Target, the bacteriocin resistance YdeI/OmpD-like protein from Algoriphagus: MKLITEGTYRLEKFSGKGGWTYIKLPGELIKSGKAFGMMKISGSIDDYSFGGKHLLSMGNGYVFLPVAKPIRKILGKEEGDEVEIKFYQDELPDGIPQELIECLQDDPGKLELFRQLTKEEQEKWISYIYSIEDIEAKSNRIIKLLNSLS

Starting minibinder: DDEEEAVKELKNQVKELLRKLASKPLSPRNYMRYKFVFRMMLFFLENVGENELAKKYKEKFKRALESIASRI

The predicted pose of the binder on its target:
């Protein structure tokens, strides 16, 4: 597992009705994830430990993790309070980016076909898809992969 | 409360996204954008502990994608 961040962060709340409480992180912390602005993480908020949550894009250069009411009750904290966090990026056993796995899972049979490729072929596709930052171009490359896995 | 209302609004957004996936035409760019947005919504639900709801919508989305794949 790779450490993303450790330190003191403030619980914030989205403005307007029905706002969620969340922890906000600079989006630059997840650029090594290379995906659609989503990253699977594990870690802790104060003494609360978790696995398998996702940082999500806010669309403004930041990412966030919602902190739901049951968790806030465990923490004894609310919007405006500071928390100590320690977040790790989950590493995948086969080296396939989690976002690509999930994308392949959305299309019937595609993940299985991708895993039948050699590791060299998988790495070539991953490098091809993730060497470009433009989301539309990256999306077209993913579609090319999906079509090749017939 | 506020979080219950937010989940209700998210449920409405998921339903609308599924309707958009059923509509035509669907360009490759829109296909990937809808998959991306749907994935964000699923992860949000899972983040906040709505795991059964997320599982339900994941199955609905999978079936919608299967229908689209047969037409593309």
């Amino acid at each position: 597992m790779k450490l993303i961040t450790e330190g003191t962060y403030r619980l914030e709340k989205f403005s307007g009705k029905g706002g969620w409480t969340y922890i906000k992180l600079p989006g630059e912390l997840i650029k090594s994830g290379k995906a659609f602005g989503m990253m699977k993480i594990s870690g802790s908020i104060d003494d609360y430990s978790f696995g398998g949550k996702h940082l999500l894009s806010m669309g403004n250069g930041y990412v966030f993790l919602p902190v739901a009411k049951p968790i806030r009750k465990i923490l004894g904290k609310e919007e405006g309070d500071e928390v100590e966090i320690k977040f790790y990026q989950d590493e995948l056993p086969d080296g396939i980016p989690q976002e690509l796995i999930e994308c392949l899972q959305d299309d019937p049979g595609k993940l299985e076909l991708f895993r039948q490729l050699t590791k060299e072929e998988q790495e070539k596709w991953i490098s091809y898809i993730y060497s470009i930052e433009d989301i539309e171009a990256k999306s077209n490359r993913i579609i090319k992969l999906l079509n090749s896995l017939s | 409360d506020d979080e219950e209302e937010a989940v209700k609004e998210l449920k409405n957004q998921v339903k609308e996204l599924l309707r958009k996936l059923a509509s035509k035409p669907l360009s490759p760019r829109n296909y990937m954008r809808y998959k991306f947005v749907f994935r964000m919504m699923l992860f949000f639900l899972e983040n906040v502990g709505e795991n059964e709801l997320a599982k339900k919508y994941k199955e609905k989305f999978k079936r919608a994608l299967e229908s689209i794949a047969s037409r593309i």

All structures and binding outcomes here are computed predictions, not measurements.

## Variant 1

The substitutions are Y31F, A64T and A69L, and the predicted verdict is an impaired binder. Y31, on binder helix 2, hydrogen bonds to target D107, whereas phenylalanine lacks the hydroxyl and only grazes it. Binder positions 64 and 69, on helix 3, make no lasting target contact before or after. The lost bond is the visible cost, though indirect effects from helix 3 are possible. The starting sequence remains the working design.

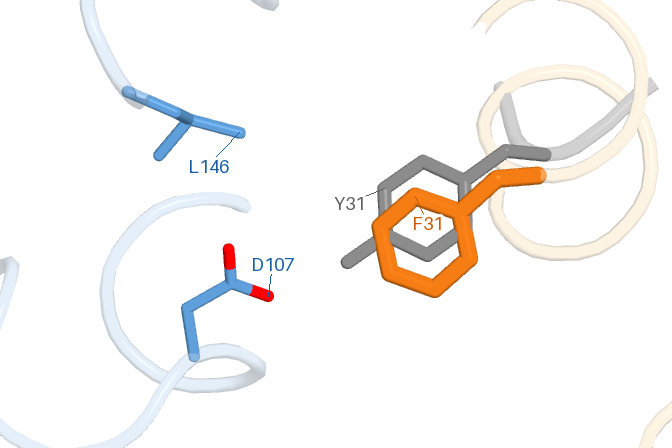
Y31F near target D107 and L146, with the old side chain gray, the new one orange and target residues blue. Each close-up shows one of several predicted models, with close polar atoms joined by dashes; a bond that most other predictions lack is treated as absent in the text.

## Variant 2

For D1N, V7L and N47D, predicted affinity declines from the working design, so none is kept. Neutralizing the binder's first side chain removes its salt bridge to target K69, and L7 on helix 1 only brushes target W20, where valine packed. On helix 2, D47 keeps the backbone hydrogen bonds with target K53 and H54 and adds contact with both, but leaves target P66. Those gains apparently fail to offset the losses.

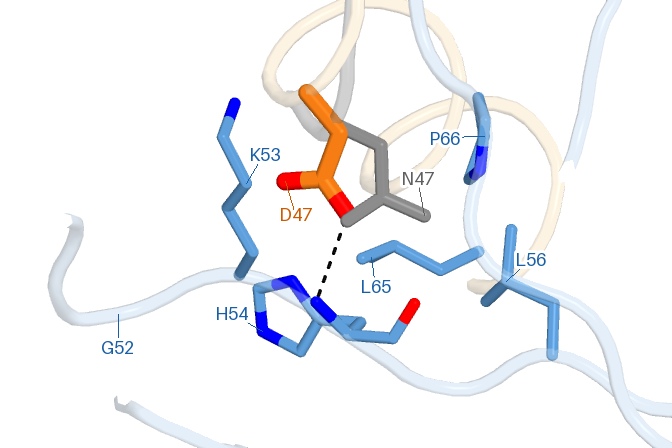
N47D beside target K53, H54 and P66.

## Variant 3

If F43G, F44Y and E66D are applied, binding is predicted to fall sharply. In the working design, F43 on helix 2 rests against target M38, H54, L56 and E102, and F44 against target W20, L56, F64 and P66. Binder E66 is peripheral. The variant cannot be placed reliably, so its contacts are unknown. Plausibly, glycine empties a largely hydrophobic site and loosens the helix, while tyrosine brings a hydroxyl into nonpolar surroundings. The variant is dropped.

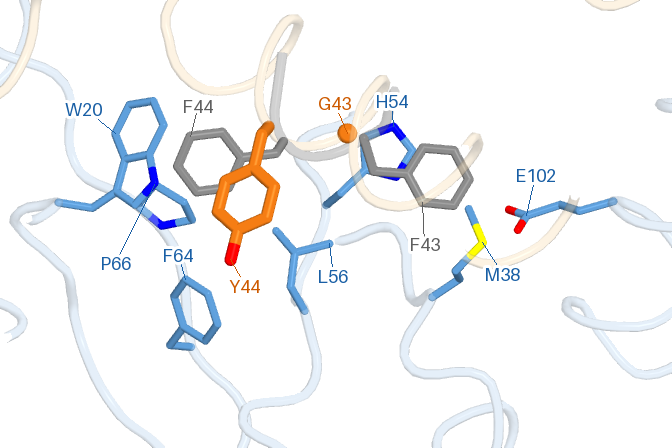
F43G and F44Y with target W20, M38, H54, L56, F64 and P66.

## Variant 4

With E3Y, V7L and R29P, modelled engagement of the target wanes greatly, and the working design stands. Binder E3 ties helix 1 down through a salt bridge to target R72, a hydrogen bond to the K69 backbone, and packing against W20, A68 and K69. Tyrosine retains only the W20 contact. Binder L7 again sits loosely, while P29 gives up a salt bridge to target E136 and may distort helix 2. Any of these could contribute.

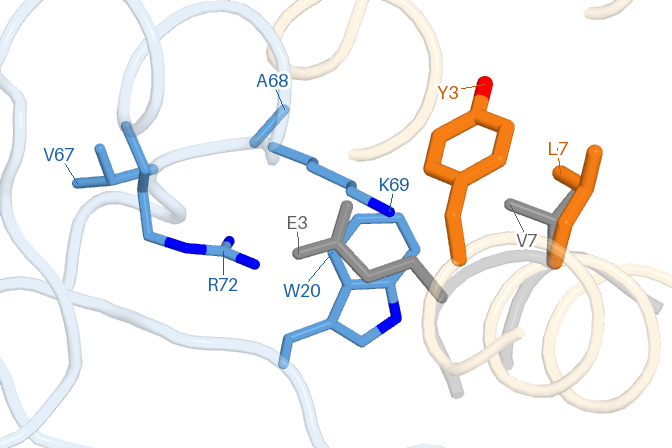
E3Y and V7L near target W20, A68, K69 and R72.

## Variant 5

The P28W, M40Q, F44M variant should bind about as well as the working design, and is not adopted. Binder M44 reaches the same target residues as phenylalanine, suggesting that this site needs hydrophobic bulk but not necessarily a ring. Binder Q40 keeps target M38 while releasing L56 and S57. Binder W28 settles against target D107, and Y31 moves its hydrogen bond to target D106. These changes may be individually small, or may cancel.

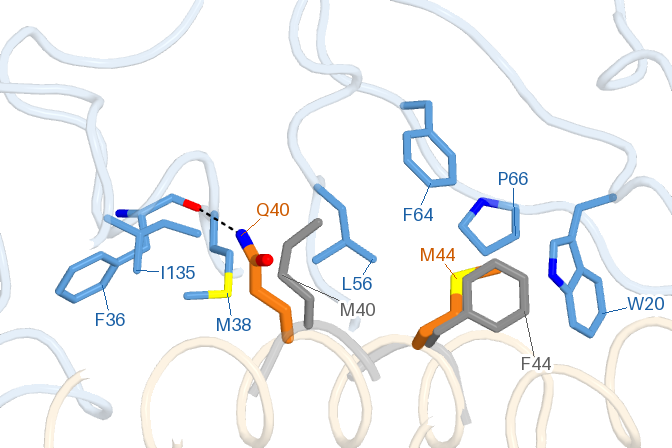
F44M and M40Q among target W20, M38, L56, F64 and P66.

## Variant 6

For P28Q, R29L and M32I, the predicted verdict is an improved binder. All three sit early in helix 2, facing a target helix. Binder L29 gives up arginine's salt bridge to target E136 but lies along E136, S139, N140 and I143. Binder Q28 gains firmer contact with target I143, and I32 keeps methionine's target partners, S139, I142 and I143. Nearby, binder R33 now meets target I135 and E136, while Y31 and K35 lose their bonds to target D107.

Broader helix-to-helix packing seems to outweigh the lost charge pairs, although no single substitution can be credited. All three enter the working design.

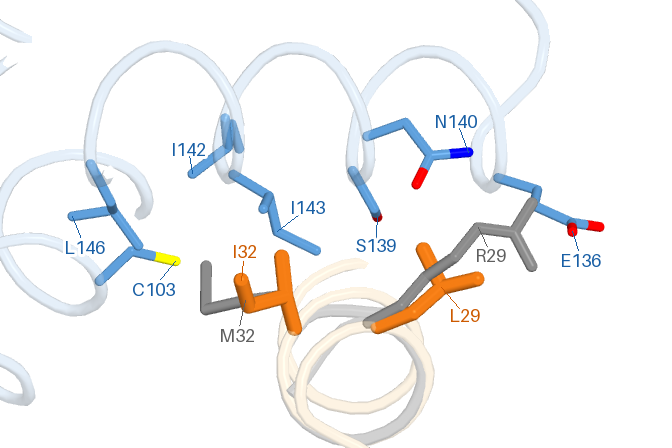
M32I and R29L near target E136, S139, I142 and I143, with the old binder laid onto the new pose.

## Variant 7

With A6G, F36L and F44M, predicted affinity improves over the working design. Binder F36, midway along helix 2, by now touches target M38, E99, Y130, K138 and I142. The smaller leucine exchanges M38 and Y130 for I135, and may fit more easily against the target helix. Binder M44 preserves its hydrophobic contacts, F43 picks up target L56, and G6 on helix 1 largely withdraws from target G18 and W20.

F44M also appears in the neutral variant 5, which makes F36L an appealing but unproven explanation. All three substitutions are carried forward.

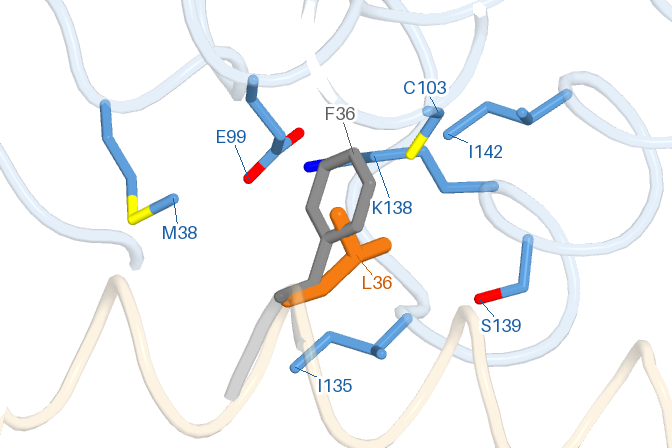
F36L among target M38, E99, I135, K138 and I142.

## Variant 8

If V7A, Q13E and R33T are introduced, binding is expected to drop steeply. Binder A7 still meets target W20, and binder position 13 stays off the interface. On helix 2, T33 trades arginine's packing against target I135 and E136 for hydrogen bonding with S139. That lost packing, threonine's modest helix propensity and the smaller side chain at position 7 may all matter, but the contacts do not clearly explain so large a decline. Nothing is retained.

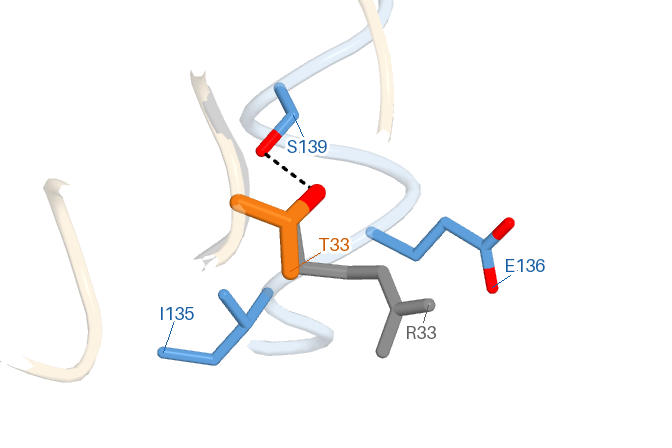
R33T beside target I135, E136 and S139.

## Variant 9

Under Y31F, R33L and M40Q, computed engagement stays about the same, and the working design is unchanged. Binder L33 maintains packing with target I135 and E136, suggesting that arginine serves here mainly through its hydrocarbon stem. Binder F31 loses target D106, hydrogen bond included, and Q40 keeps target M38 but leaves L56 and I135. Either these contacts are dispensable in this design or leucine compensates for them.

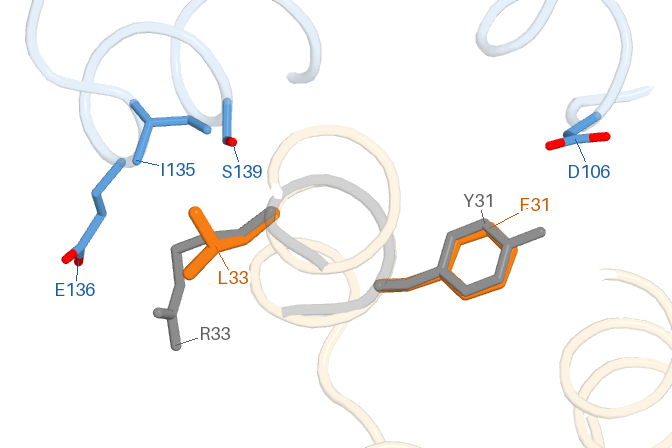
R33L and Y31F with target D106, I135 and E136.

## Variant 10

For E9D, Y31N and L36F, the predicted verdict is a severely impaired binder, which is set aside. Restoring binder F36 swaps target I135 for Y130, and the short N31 scarcely reaches target D106. Binder position 9 remains marginal, but helix 1 shifts: E4 engages target W20, K69 and R72, while E3 loses packing and D2 loses its salt bridge to target K13. The result fits a preference for leucine at position 36 without isolating it.

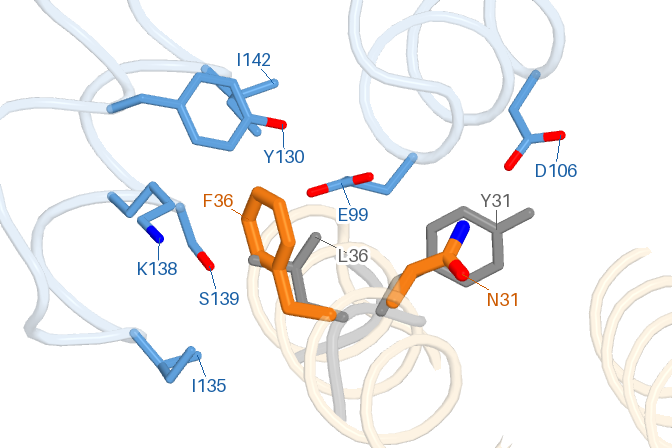
L36F and Y31N near target E99, D106, Y130, I135 and I142.

## Variant 11

With E3F, Q28K and V48I, predicted affinity falls below that of the working design, which is retained. Binder F3 lies against target W20, A68, K69 and P70, but cannot reproduce glutamate's salt bridge or hydrogen bond. Binder K28 leaves target I143 to pair with D107, and I48 touches target W20 and P66 as valine does. A likely reading is that a ring cannot replace the polar anchoring at position 3, though the loss at position 28 may also count.

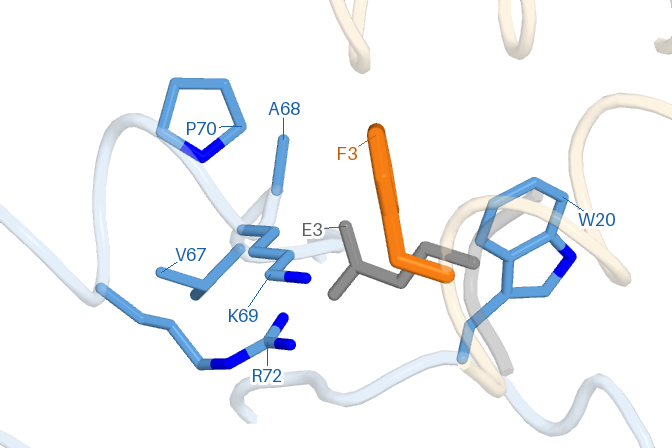
E3F beside target W20, A68, K69, P70 and R72.

## Variant 12

If R39M, F43Y and E46Q are made in helix 2, predicted binding stays roughly flat. Binder M39 touches target E99 and E102 without arginine's salt bridges to them. Binder Y43 preserves the ring's packing and adds a hydrogen bond to target E99, and K35 gains a salt bridge to target E102, so new polar contacts may replace the old. Binder position 46 only skims target K53 either way. The variant is not carried forward.

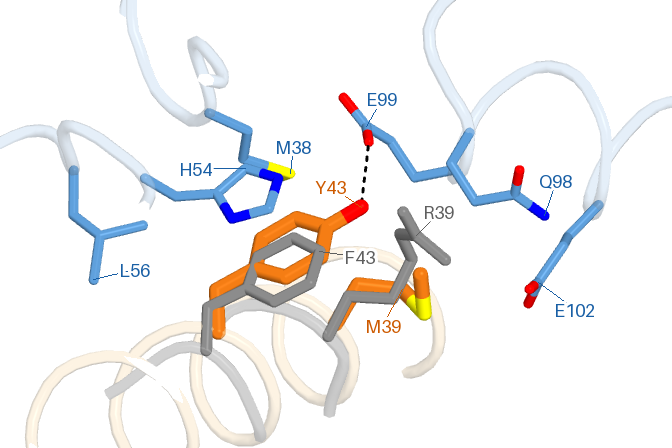
F43Y and R39M with target M38, H54, L56, E99 and E102.

## Variant 13

With D2E, M40I and N47D, modelled engagement weakens greatly, and the variant is discarded. Binder E2 leaves target K13 for K69, and E4 takes over contacts from E3. Binder I40 retains only target M38, but glutamine does the same in neutral variants, so that loss alone is a poor explanation. Binder D47 again gains contact with target K53 and H54 while leaving P66. The rearranged helix 1, isoleucine's branched shape and the new charge at position 47 are all candidates.

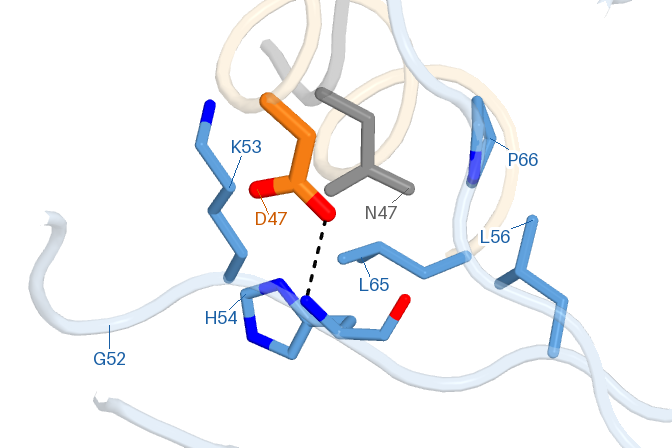
N47D near target K53, H54, L56 and P66.

## Variant 14

The G6L, Q28M, Y31H variant should bind far less tightly than the working design, and is not kept. Binder L6 presses against the target loop at G18, G19 and W20, which glycine hardly touches. Binder M28 keeps target I143, H31 loses the hydrogen bond to target D106, and V37 leaves target I135. Variant 9 tolerates both losses, so crowding of the loop by leucine is a reasonable suspicion, although histidine could carry its own cost.

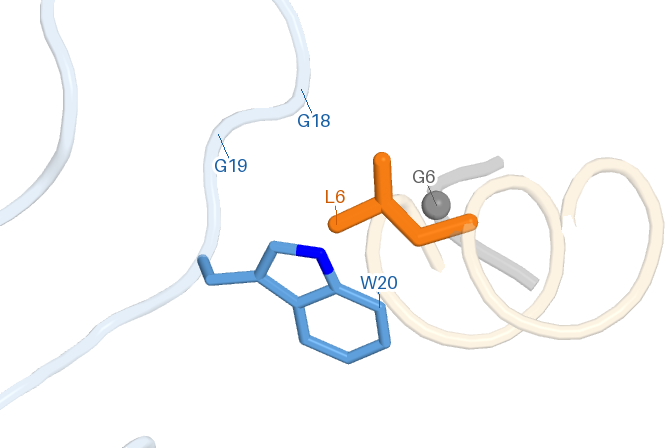
G6L beside target G18, G19 and W20.

## Variant 15

For D2E, E5Q and K35P, the predicted verdict is a much poorer binder, leaving the working design in place. Binder E2 keeps the salt bridge to target K13 this time, and Q5 loses only a faint contact with target G18. Binder P35 removes a salt bridge to target D106 and puts a residue with no backbone NH inside helix 2. Binder Q28 and L29 also lose packing on the target helix, consistent with proline distorting this segment.

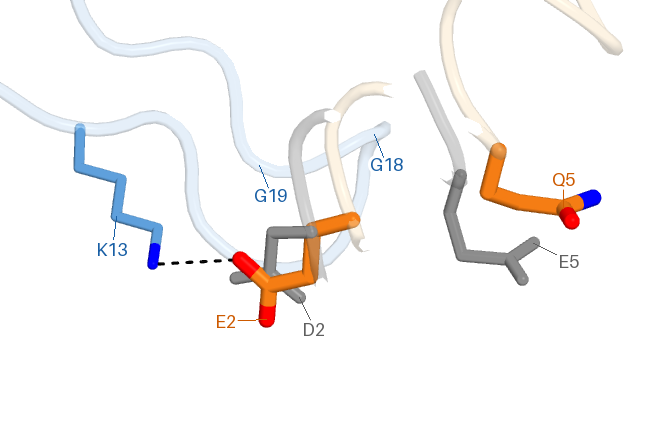
D2E and E5Q near target K13, G18 and G19.

## Variant 16

With E3L, L36M and F43E, predicted affinity lies far below that of the working design. No dependable bound structure emerges, so any explanation rests on the old contacts. Binder L3 cannot pair with target R72, and E43 would put a charge where a ring covers target M38, H54 and L56. L36M is chemically milder, but its effect cannot be separated. None is adopted.

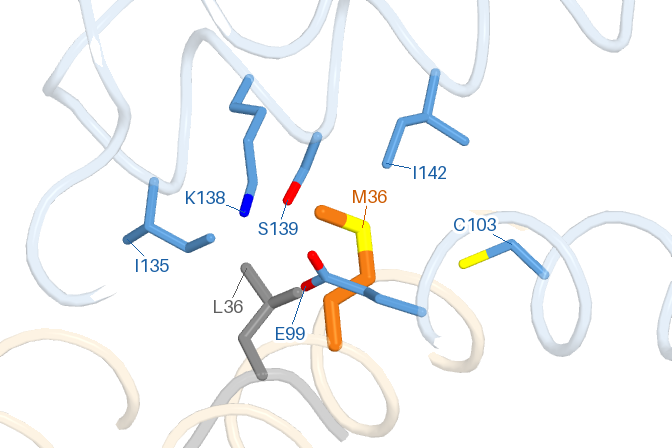
L36M with target E99, I135, K138 and I142.

## The final design and what the target favors

The best design is variant 7, which carries A6G, P28Q, R29L, M32I, F36L and F44M: DDEEEGVKELKNQVKELLRKLASKPLSQLNYIRYKLVFRMMLFMLENVGENELAKKYKEKFKRALESIASRI

It is predicted to bind far better than the starting design, with a confidently modelled interface.

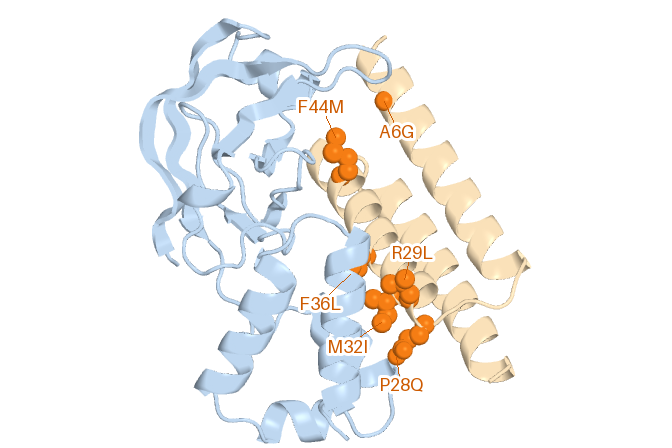
The final complex, with the target pale blue, the binder pale orange and side chains that differ from the start as orange spheres.

The predictions favor an unbroken binder helix 2 with aliphatic side chains at positions 29, 32 and 36, packed along the target helix from I135 to I143. Binder position 33 appears to need a side chain that can lie against target I135 and E136, as arginine and leucine do. Farther along, the models favor an aromatic ring at binder position 43 over target M38, H54 and L56, and methionine or phenylalanine at 44 against target W20, L56, F64 and P66. Binder V7 and V48 complete the packing around that tryptophan.

Among polar contacts, the predictions favor keeping the binder's acidic N-terminus, especially E3, facing target K13, K69 and R72, and binder N47 along target K53 and H54. Binder K35 and R39 complement the target's acidic E99, E102 and D106, although R39, like Y31 and M40, can be replaced in some combinations.

The changes to avoid are those that accompany weaker predicted binding: proline at binder position 29 or 35, glycine or glutamate at 43, loss of the acid at 3, bulk at 6, replacement of V7, threonine at 33 and aspartate at 47. Every variant combines substitutions, so each of these preferences remains an inference.